Nanobody variants against a death domain-containing protein from Oscillatoriaceae

The target, a death domain-containing protein from Oscillatoriaceae: MAVPQTEEIIRKFISILNQESKKPDSQIFPESAWQKLEDLKKNLEQTNDEPKNIYLIITKWCKENQYTTITSALRSVRQDPIKDDEDPPPPDPRDQPITNISLRTAIEDAQENRQQLIINNE

The starting nanobody, numbered sequentially along the chain, as is the target: EVQLVESGGGVVQPGGSLRLSCAASGFTISLRPMAWYRQAAGIERELIASINLEGSTNYVDSVKGRFTISRDNSENTMYLQMNSLRAEDTGLYYCARLNVLDYKPRYWGQGTLVTVSS

Backbone model:
């Protein structure tokens, strides 16, 4: 069980958060998951920045709430590296350091994106 | 309530310097990526400088070496030090809070005017 695999799954969670926060018909995140993100933020506040601990909090949150669509998406491994012969890409959220704070900030911004979608559809 | 208030704009001669400030309220500035944008007459706002959560900075080529973005976390304030100002630097300068997921601006200040003229 390698540390890079744990970090990769955490970064995948952030990527899924980003994608789903912008979709009116979010399919990986069920509606209840958007509400339960508050619980995930609280659990993250109580842990250190070890990737293994953050990973366990995310997966426990998914398991306890039976978010099988999220769990399945997390197990899907992306293998496409950054191309070396192109200009540097703009900042990628996956390049941010994995910490308690950076993950909670990403959750907050995803919640904010989702809130804007709801307002725009009313 | 998220608010951003720019200040420090004014009239300055070419080669001069100005320091812009962006006072933030309703959030902790060090927990969000932040940016300065500039808008010249008849042109859309353009990104000129950004700073991420770790303090890493990025600049467009036209301001590299002349402008410095920074922040003072104890004052919850971001700055733009502008040196060697040129006439083409004239415009409205906006601070922005960026969404950490896609680095797109979501919150703007009202802008502060910088005029570089002889």
């Amino acid at each position: 069980m390698a540390v890079p695999q744990t970090e990769e799954i955490i970064r995948k969670f952030i990527s899924i958060l980003n994608q789903e926060s912008k979709k009116p018909d979010s399919q990986i995140f069920p509606e209840s998951a958007w509400q339960k993100l508050e619980d995930l933020k609280k659990n993250l506040e109580q842990t250190n920045d070890e990737p293994k601990n953050i990973y366990l909090i995310i997966t426990k949150w998914c398991k306890e709430n039976q978010y099988t669509t999220i769990t399945s998406a997390l197990r899907s491994v992306r293998q496409d590296p950054i191309k070396d012969d192109e200009d540097p890409p703009p900042p990628d959220p996956r390049d941010q350091p994995i910490t308690n704070i950076s993950l909670r900030t990403a959750i907050e911004d995803a919640q904010e994106n989702r809130q804007q979608l709801i307002i725009n559809n009313e | 309530e998220v608010q951003l208030v720019e200040s420090g704009g004014g009239v300055v001669q070419p080669g001069g310097s100005l320091r812009l400030s962006c006072a933030a309220s309703g959030f902790t500035i060090s927990l969000r990526p932040m940016a300065w944008y500039r808008q010249a007459a008849g042109i859309e706002r353009e990104l000129i400088a950004s700073i991420n959560l770790e303090g890493s900075t990025n600049y467009v080529d036209s301001v590299k070496g002349r402008f410095t973005i920074s922040r003072d976390n104890s004052e919850n304030t971001m700055y733009l030090q502008m040196n060697s100002l040129r006439a083409e630097d004239t415009g409205l300068y906006y601070c922005a809070r960026l969404n950490v997921l896609d680095y797109k601006p979501r919150y703007w200040g009202q802008g502060t005017l910088v005029t570089v003229s002889s």

Nothing here is measured experimentally; all structures and binding effects are computational predictions.

Step 1 makes the swap L101I in the binder's CDR3. Predicted affinity is far lower than for the starting sequence, which remains the working design. L101 rests against the target's helical residues N18, A106, D109 and A110. The isoleucine variant cannot be placed reliably, so its contacts are unknown. Both side chains are hydrophobic and equal in size, which suggests that shape matters here.

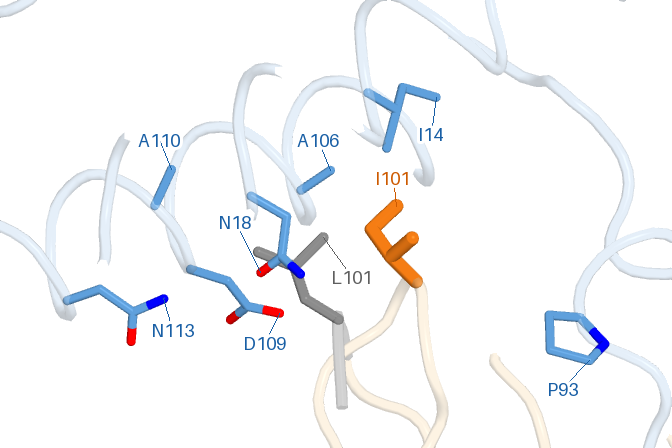
L101I, with the old side chain in gray, the new one in orange and target residues, including N18, A106, D109 and A110, in blue. Throughout, dashed lines are the polar contacts of just the one model drawn; the text follows the consensus of the predictions, so the two can differ.

Step 2 tries L53N in CDR2, and the computed verdict is inconsequential. Leucine lies against target S102, whereas asparagine only grazes target Q96. In this background the position seems to accept a polar side chain of similar size. The working design keeps L53.

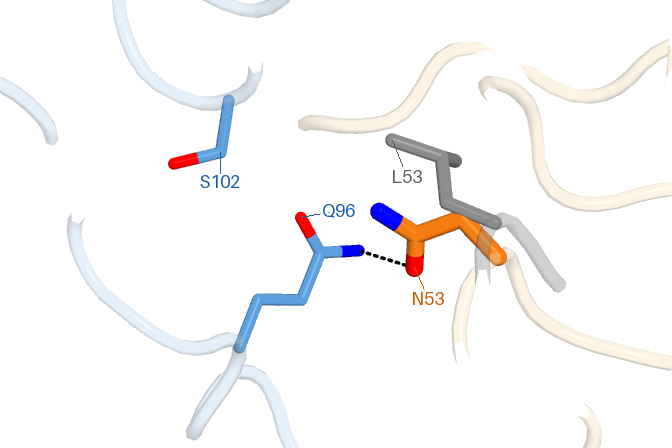
L53N beside target Q96 and S102.

If you make Y107T in CDR3, as step 3 does, predicted binding goes down. Y107 both leans on target E112 and hydrogen-bonds to it. The variant yields no dependable model of the complex, but threonine probably holds its hydroxyl too close to the backbone to reach the same partner. Y107 stays.

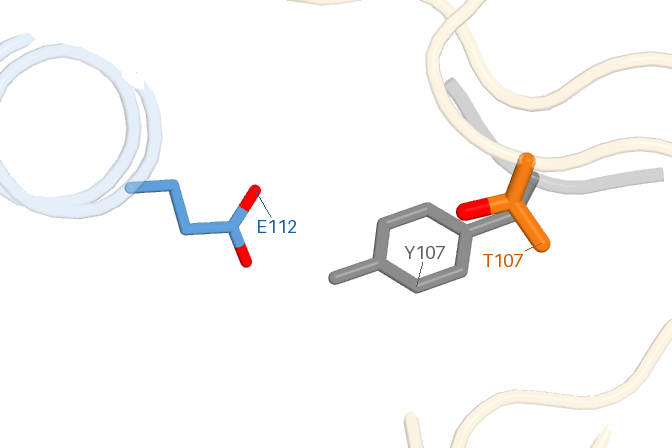
Y107T beside target E112.

In step 4, grafting R32W onto the working design greatly loosens its predicted grip. R32, in CDR1, lies against target T105 and forms salt bridges with E108 and D109. How the tryptophan variant would sit is uncertain. A bulky, neutral ring is presumably a poor substitute for a flexible, positive side chain on this acidic stretch of helix, and R32 is retained.

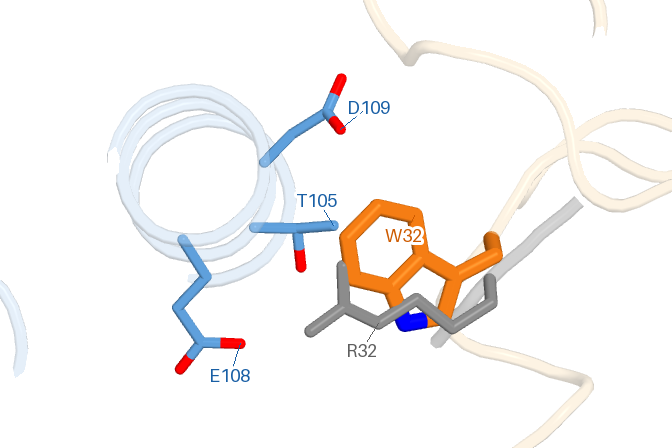
R32W with target T105, E108 and D109.

The L31E variant of step 5 gains predicted affinity. At this CDR1 position leucine only brushes target I101 and T105, while glutamate settles against I101 and hydrogen-bonds to T105 through its own backbone. No salt bridge appears, so the benefit may come from closer seating of the loop more than from charge. L31E enters the working design.

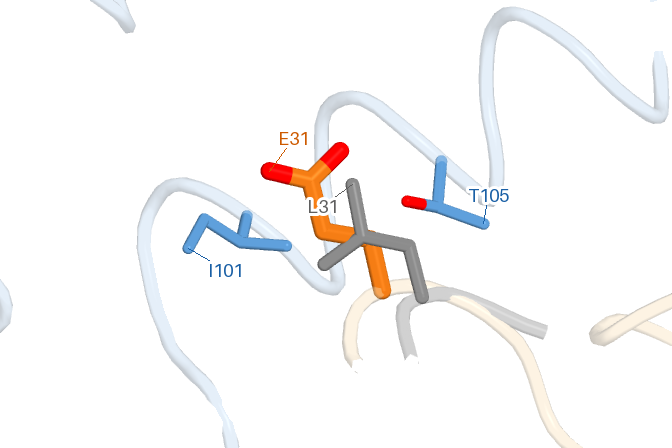
L31E next to target I101 and T105.

Step 6 makes E54Q in CDR2, and predicted affinity is about the same as the working design's. Glutamate and glutamine both rest on P97 in a target loop. The swap removes a charge while preserving shape, which suggests that this contact does not depend on the charge. E54 stays.

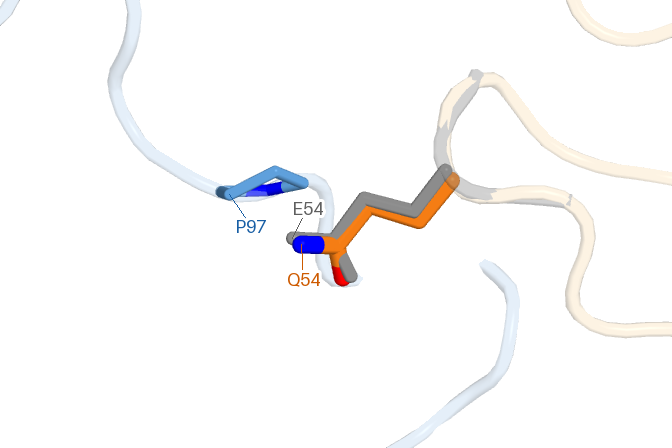
E54Q next to target P97.

Step 7 pairs P33I in CDR1 with N58Y in CDR2, and the computed verdict is beneficial. Neither original residue touches the target consistently. Now I33 meets target Q96 and Y58 lies against target P93, while binder Y103 picks up a contact with target D92. The larger side chains plausibly extend the interface along the target loop, and aromatic rings generally sit well on proline. Neither swap is tested alone, so the credit belongs to the pair, and both are carried forward.

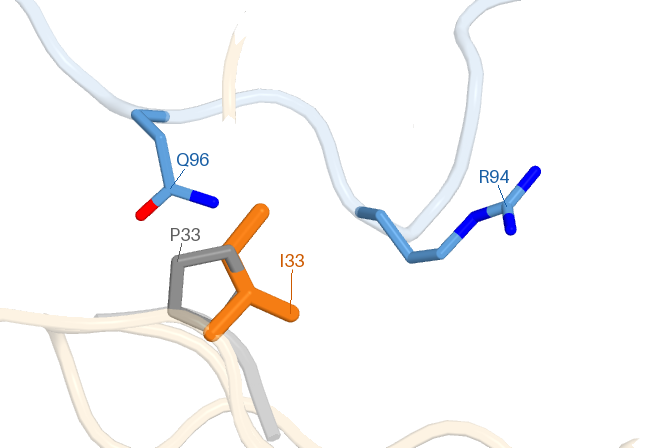
P33I with target R94 and Q96.

If you make V100K in CDR3, as in step 8, modelled binding goes down. Valine sits against target T105, A106 and D109, with a hydrogen bond from its backbone to D109. Lysine keeps that bond and adds others to the side chain and backbone of target S102, but no longer packs against D109. Elsewhere, binder E31 loses its bond to T105, and binder L101 and Y103 lose contact with A106 and D92, respectively. Accommodating the long, charged chain appears to cost more than its new bonds return, and the swap is dropped.

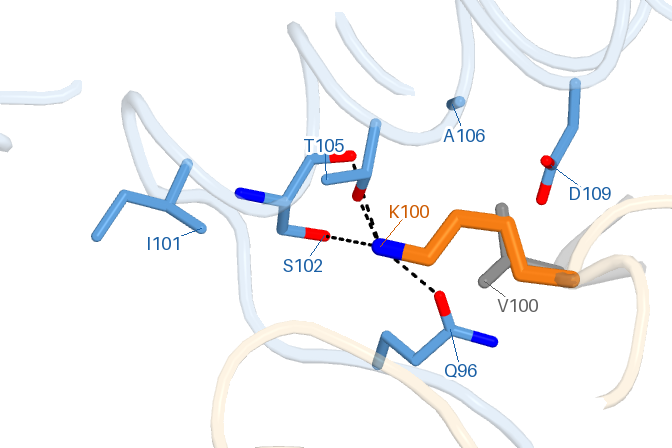
V100K among target residues including S102, T105, A106 and D109.

Grafting Y103E onto the working design in step 9 loosens its predicted grip. This CDR3 tyrosine lies along target D92 and R94 and hydrogen-bonds to D95. Glutamate keeps only R94 as a partner, forming a salt bridge with it. That bridge apparently cannot replace the ring's broader contact, and the nearby target aspartates may repel another negative charge. Y103 is kept.

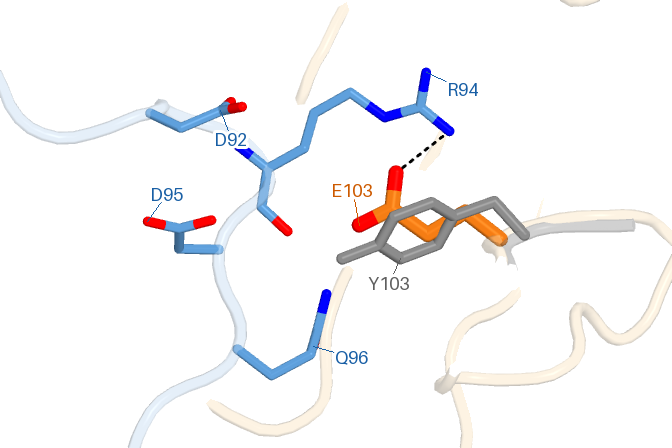
Y103E with target D92, R94, D95 and Q96.

In step 10, the V100I variant gains predicted affinity. Isoleucine preserves valine's contacts with target T105, A106 and D109, including the backbone hydrogen bond, and also reaches Q96 and S102. Its extra carbon seems to fill space between the target's loop and helix while keeping valine's branched, nonpolar character. Binder Y103 loses its contact with target D92, apparently an affordable loss. V100I joins the working design.

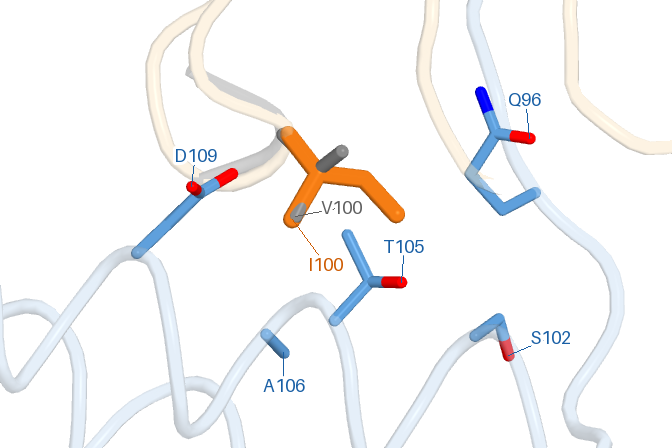
V100I among target Q96, S102, T105, A106 and D109.

Step 11 makes R97M in CDR3, and predicted affinity is lower than the working design's. R97 forms a salt bridge with target E112 in the starting model, though by now it only skims that residue. Methionine makes no lasting target contact, and binder Y107 stops packing against E112. Arginine may therefore help by positioning the tyrosine and by keeping a positive charge near an acidic surface. R97 stays.

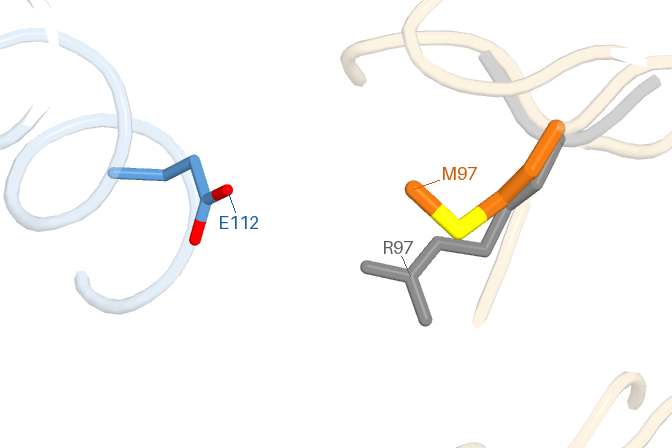
R97M near target E112.

Step 12 tries E54R, and the computed verdict is inconsequential. Arginine rests on target P97 as glutamate does, while binder Y103 loses its hydrogen bond to target D95 with no clear net cost. Negative, neutral and positive side chains have now fared alike at binder position 54, so charge seems to matter little there. The working design is unchanged.

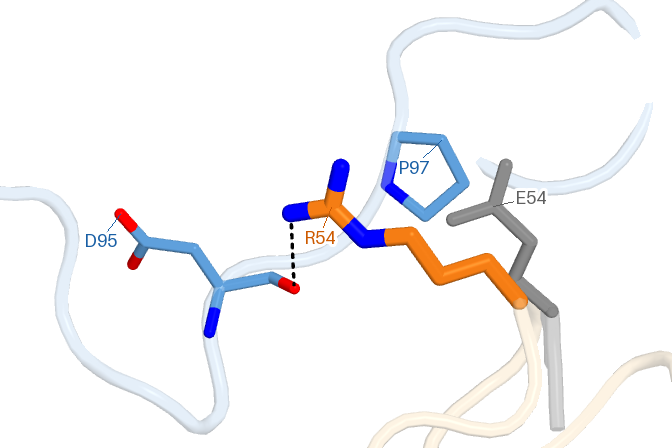
E54R near target D95 and P97.

If you make L53G, as step 13 does, predicted binding goes down. In the working design L53 now nestles against target Q96, I101 and S102, and its backbone hydrogen-bonds to Q96. Glycine retains only the backbone bond, and neighboring binder N52 also stops packing against Q96. Since asparagine is tolerated in the starting background, the likely need is for a side chain of some bulk, though glycine's flexibility could also contribute. L53 is retained.

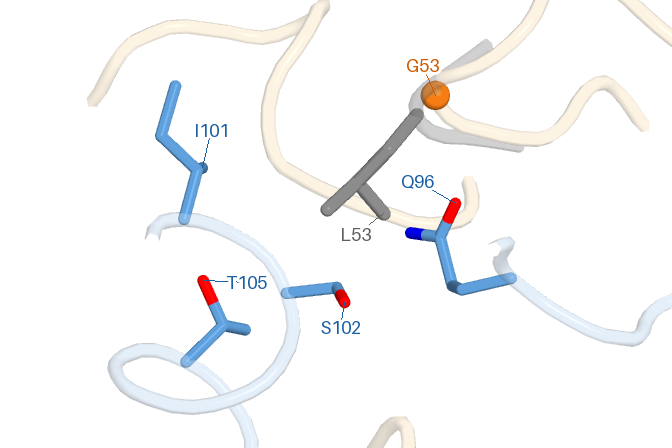
L53G with target Q96, I101, S102 and T105.

In step 14, grafting I100N and Y107R together onto the working design greatly loosens its predicted grip. N100 keeps the contact with target Q96 and the backbone bond to D109, but trades isoleucine's packing along the helix for a hydrogen bond to T105. R107 replaces tyrosine's packing and hydrogen bond at target E112 with a salt bridge. Binder E31 also loses its backbone bond to T105. The new polar links seem a poor exchange for close packing, although the loss cannot be divided between the swaps. Neither is kept.

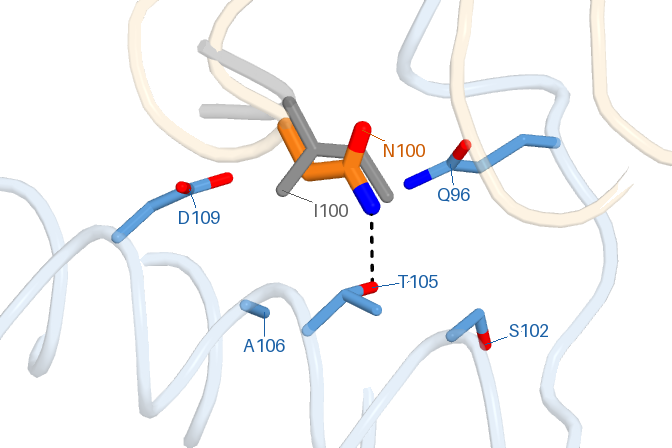
I100N among target Q96, S102, T105, A106 and D109.

The step 15 variant, with T57Y in CDR2 and L101D in CDR3, loses a great deal of predicted affinity. Beforehand, T57 only grazes target P93, while L101 sits against N18, A106, D109 and A110. No trustworthy arrangement emerges for the variant. Placing aspartate beside target D109 and the alanines is a plausible cause, given the sensitivity seen with L101I, but T57Y is never tested separately. Both swaps are dropped.

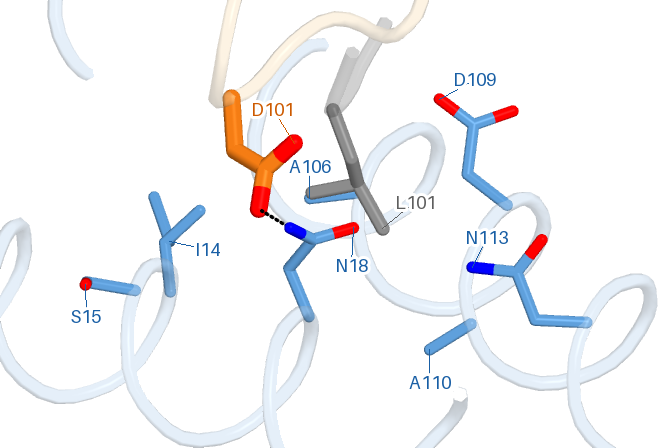
L101D among target residues including N18, A106, D109 and A110.

Step 16 makes Y58M, and predicted affinity is about level with the working design's. Methionine takes over tyrosine's contact with target P93, although binder N52 loses its hydrogen bond to the backbone of target D95. A flexible nonpolar chain seems to cover the proline about as well as a ring does. The working design keeps Y58.

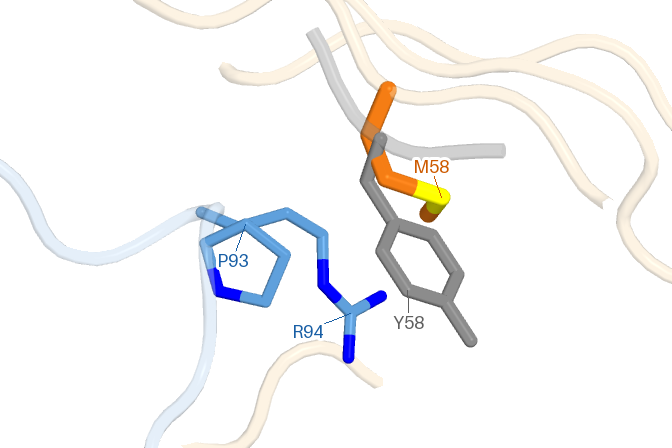
Y58M beside target P93 and R94.

Step 17 combines R32L and Y107A, and the computed verdict is strongly detrimental. Leucine cannot form R32's salt bridges with target E108 and D109, and alanine lacks the ring and hydroxyl that Y107 presents to E112. The variant's placement is too uncertain to show what contacts remain. Other swaps at each position fare poorly on their own, so both may contribute, but their shares are unknown. Neither is carried forward.

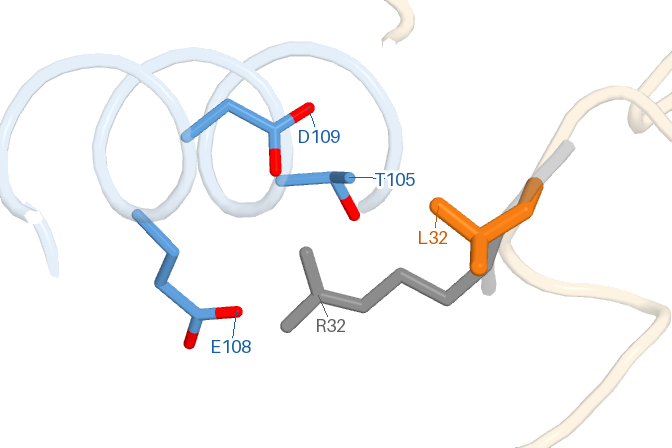
R32L with target T105, E108 and D109.

The best design overall is the working design reached in step 10, carrying L31E, P33I, N58Y and V100I. It is predicted to bind far better than the start, and its interface is modelled with confidence.

Its sequence: EVQLVESGGGVVQPGGSLRLSCAASGFTISERIMAWYRQAAGIERELIASINLEGSTYYVDSVKGRFTISRDNSENTMYLQMNSLRAEDTGLYYCARLNILDYKPRYWGQGTLVTVSS

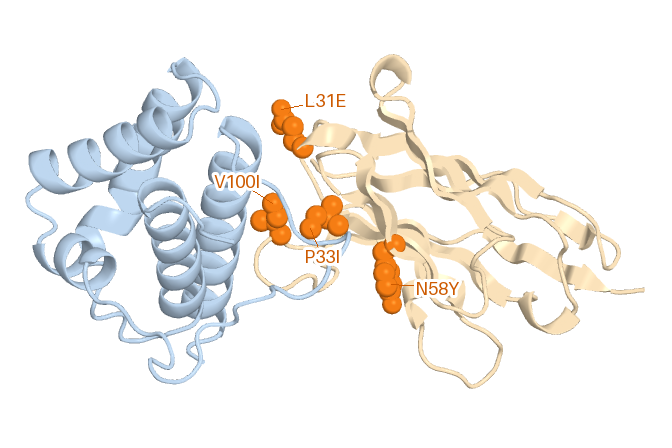
The whole final complex, with the target in pale blue, the binder in pale orange and the side chains that differ from the start as orange spheres.

Against this target, the predictions favor a closely fitted hydrophobic center in CDR3. Binder position 100 does best with isoleucine, which spans target Q96 and the helical surface from S102 to D109. Position 101 favors leucine against target N18, A106, D109 and A110. Around that center, the target's acidic E108, D109 and E112 are best served, among the residues tried, by arginine at binder positions 32 and 97 and tyrosine at 107. Binder N99 and R106 hydrogen-bond to target N113, and binder D102 forms a salt bridge with target K22, but no swap tests these.

The predictions also favor coverage of the target loop from P93 to P97, using binder I33 together with Y58, tyrosine at 103 and a side chain of some bulk at 53. Nearby, glutamate is preferred to leucine at binder position 31, against target I101 and T105. There is latitude at position 54, which accepts glutamate, glutamine or arginine, and at 58, where methionine also serves.

The changes to avoid, on these predictions, are reshaping L101, replacing R32 or R97 with hydrophobic residues, stripping position 53 to glycine and giving up the tyrosines at 103 and 107. Polar or charged residues at 100 also look unfavorable. A new hydrogen bond or salt bridge is not expected to help here if it comes at the expense of close packing.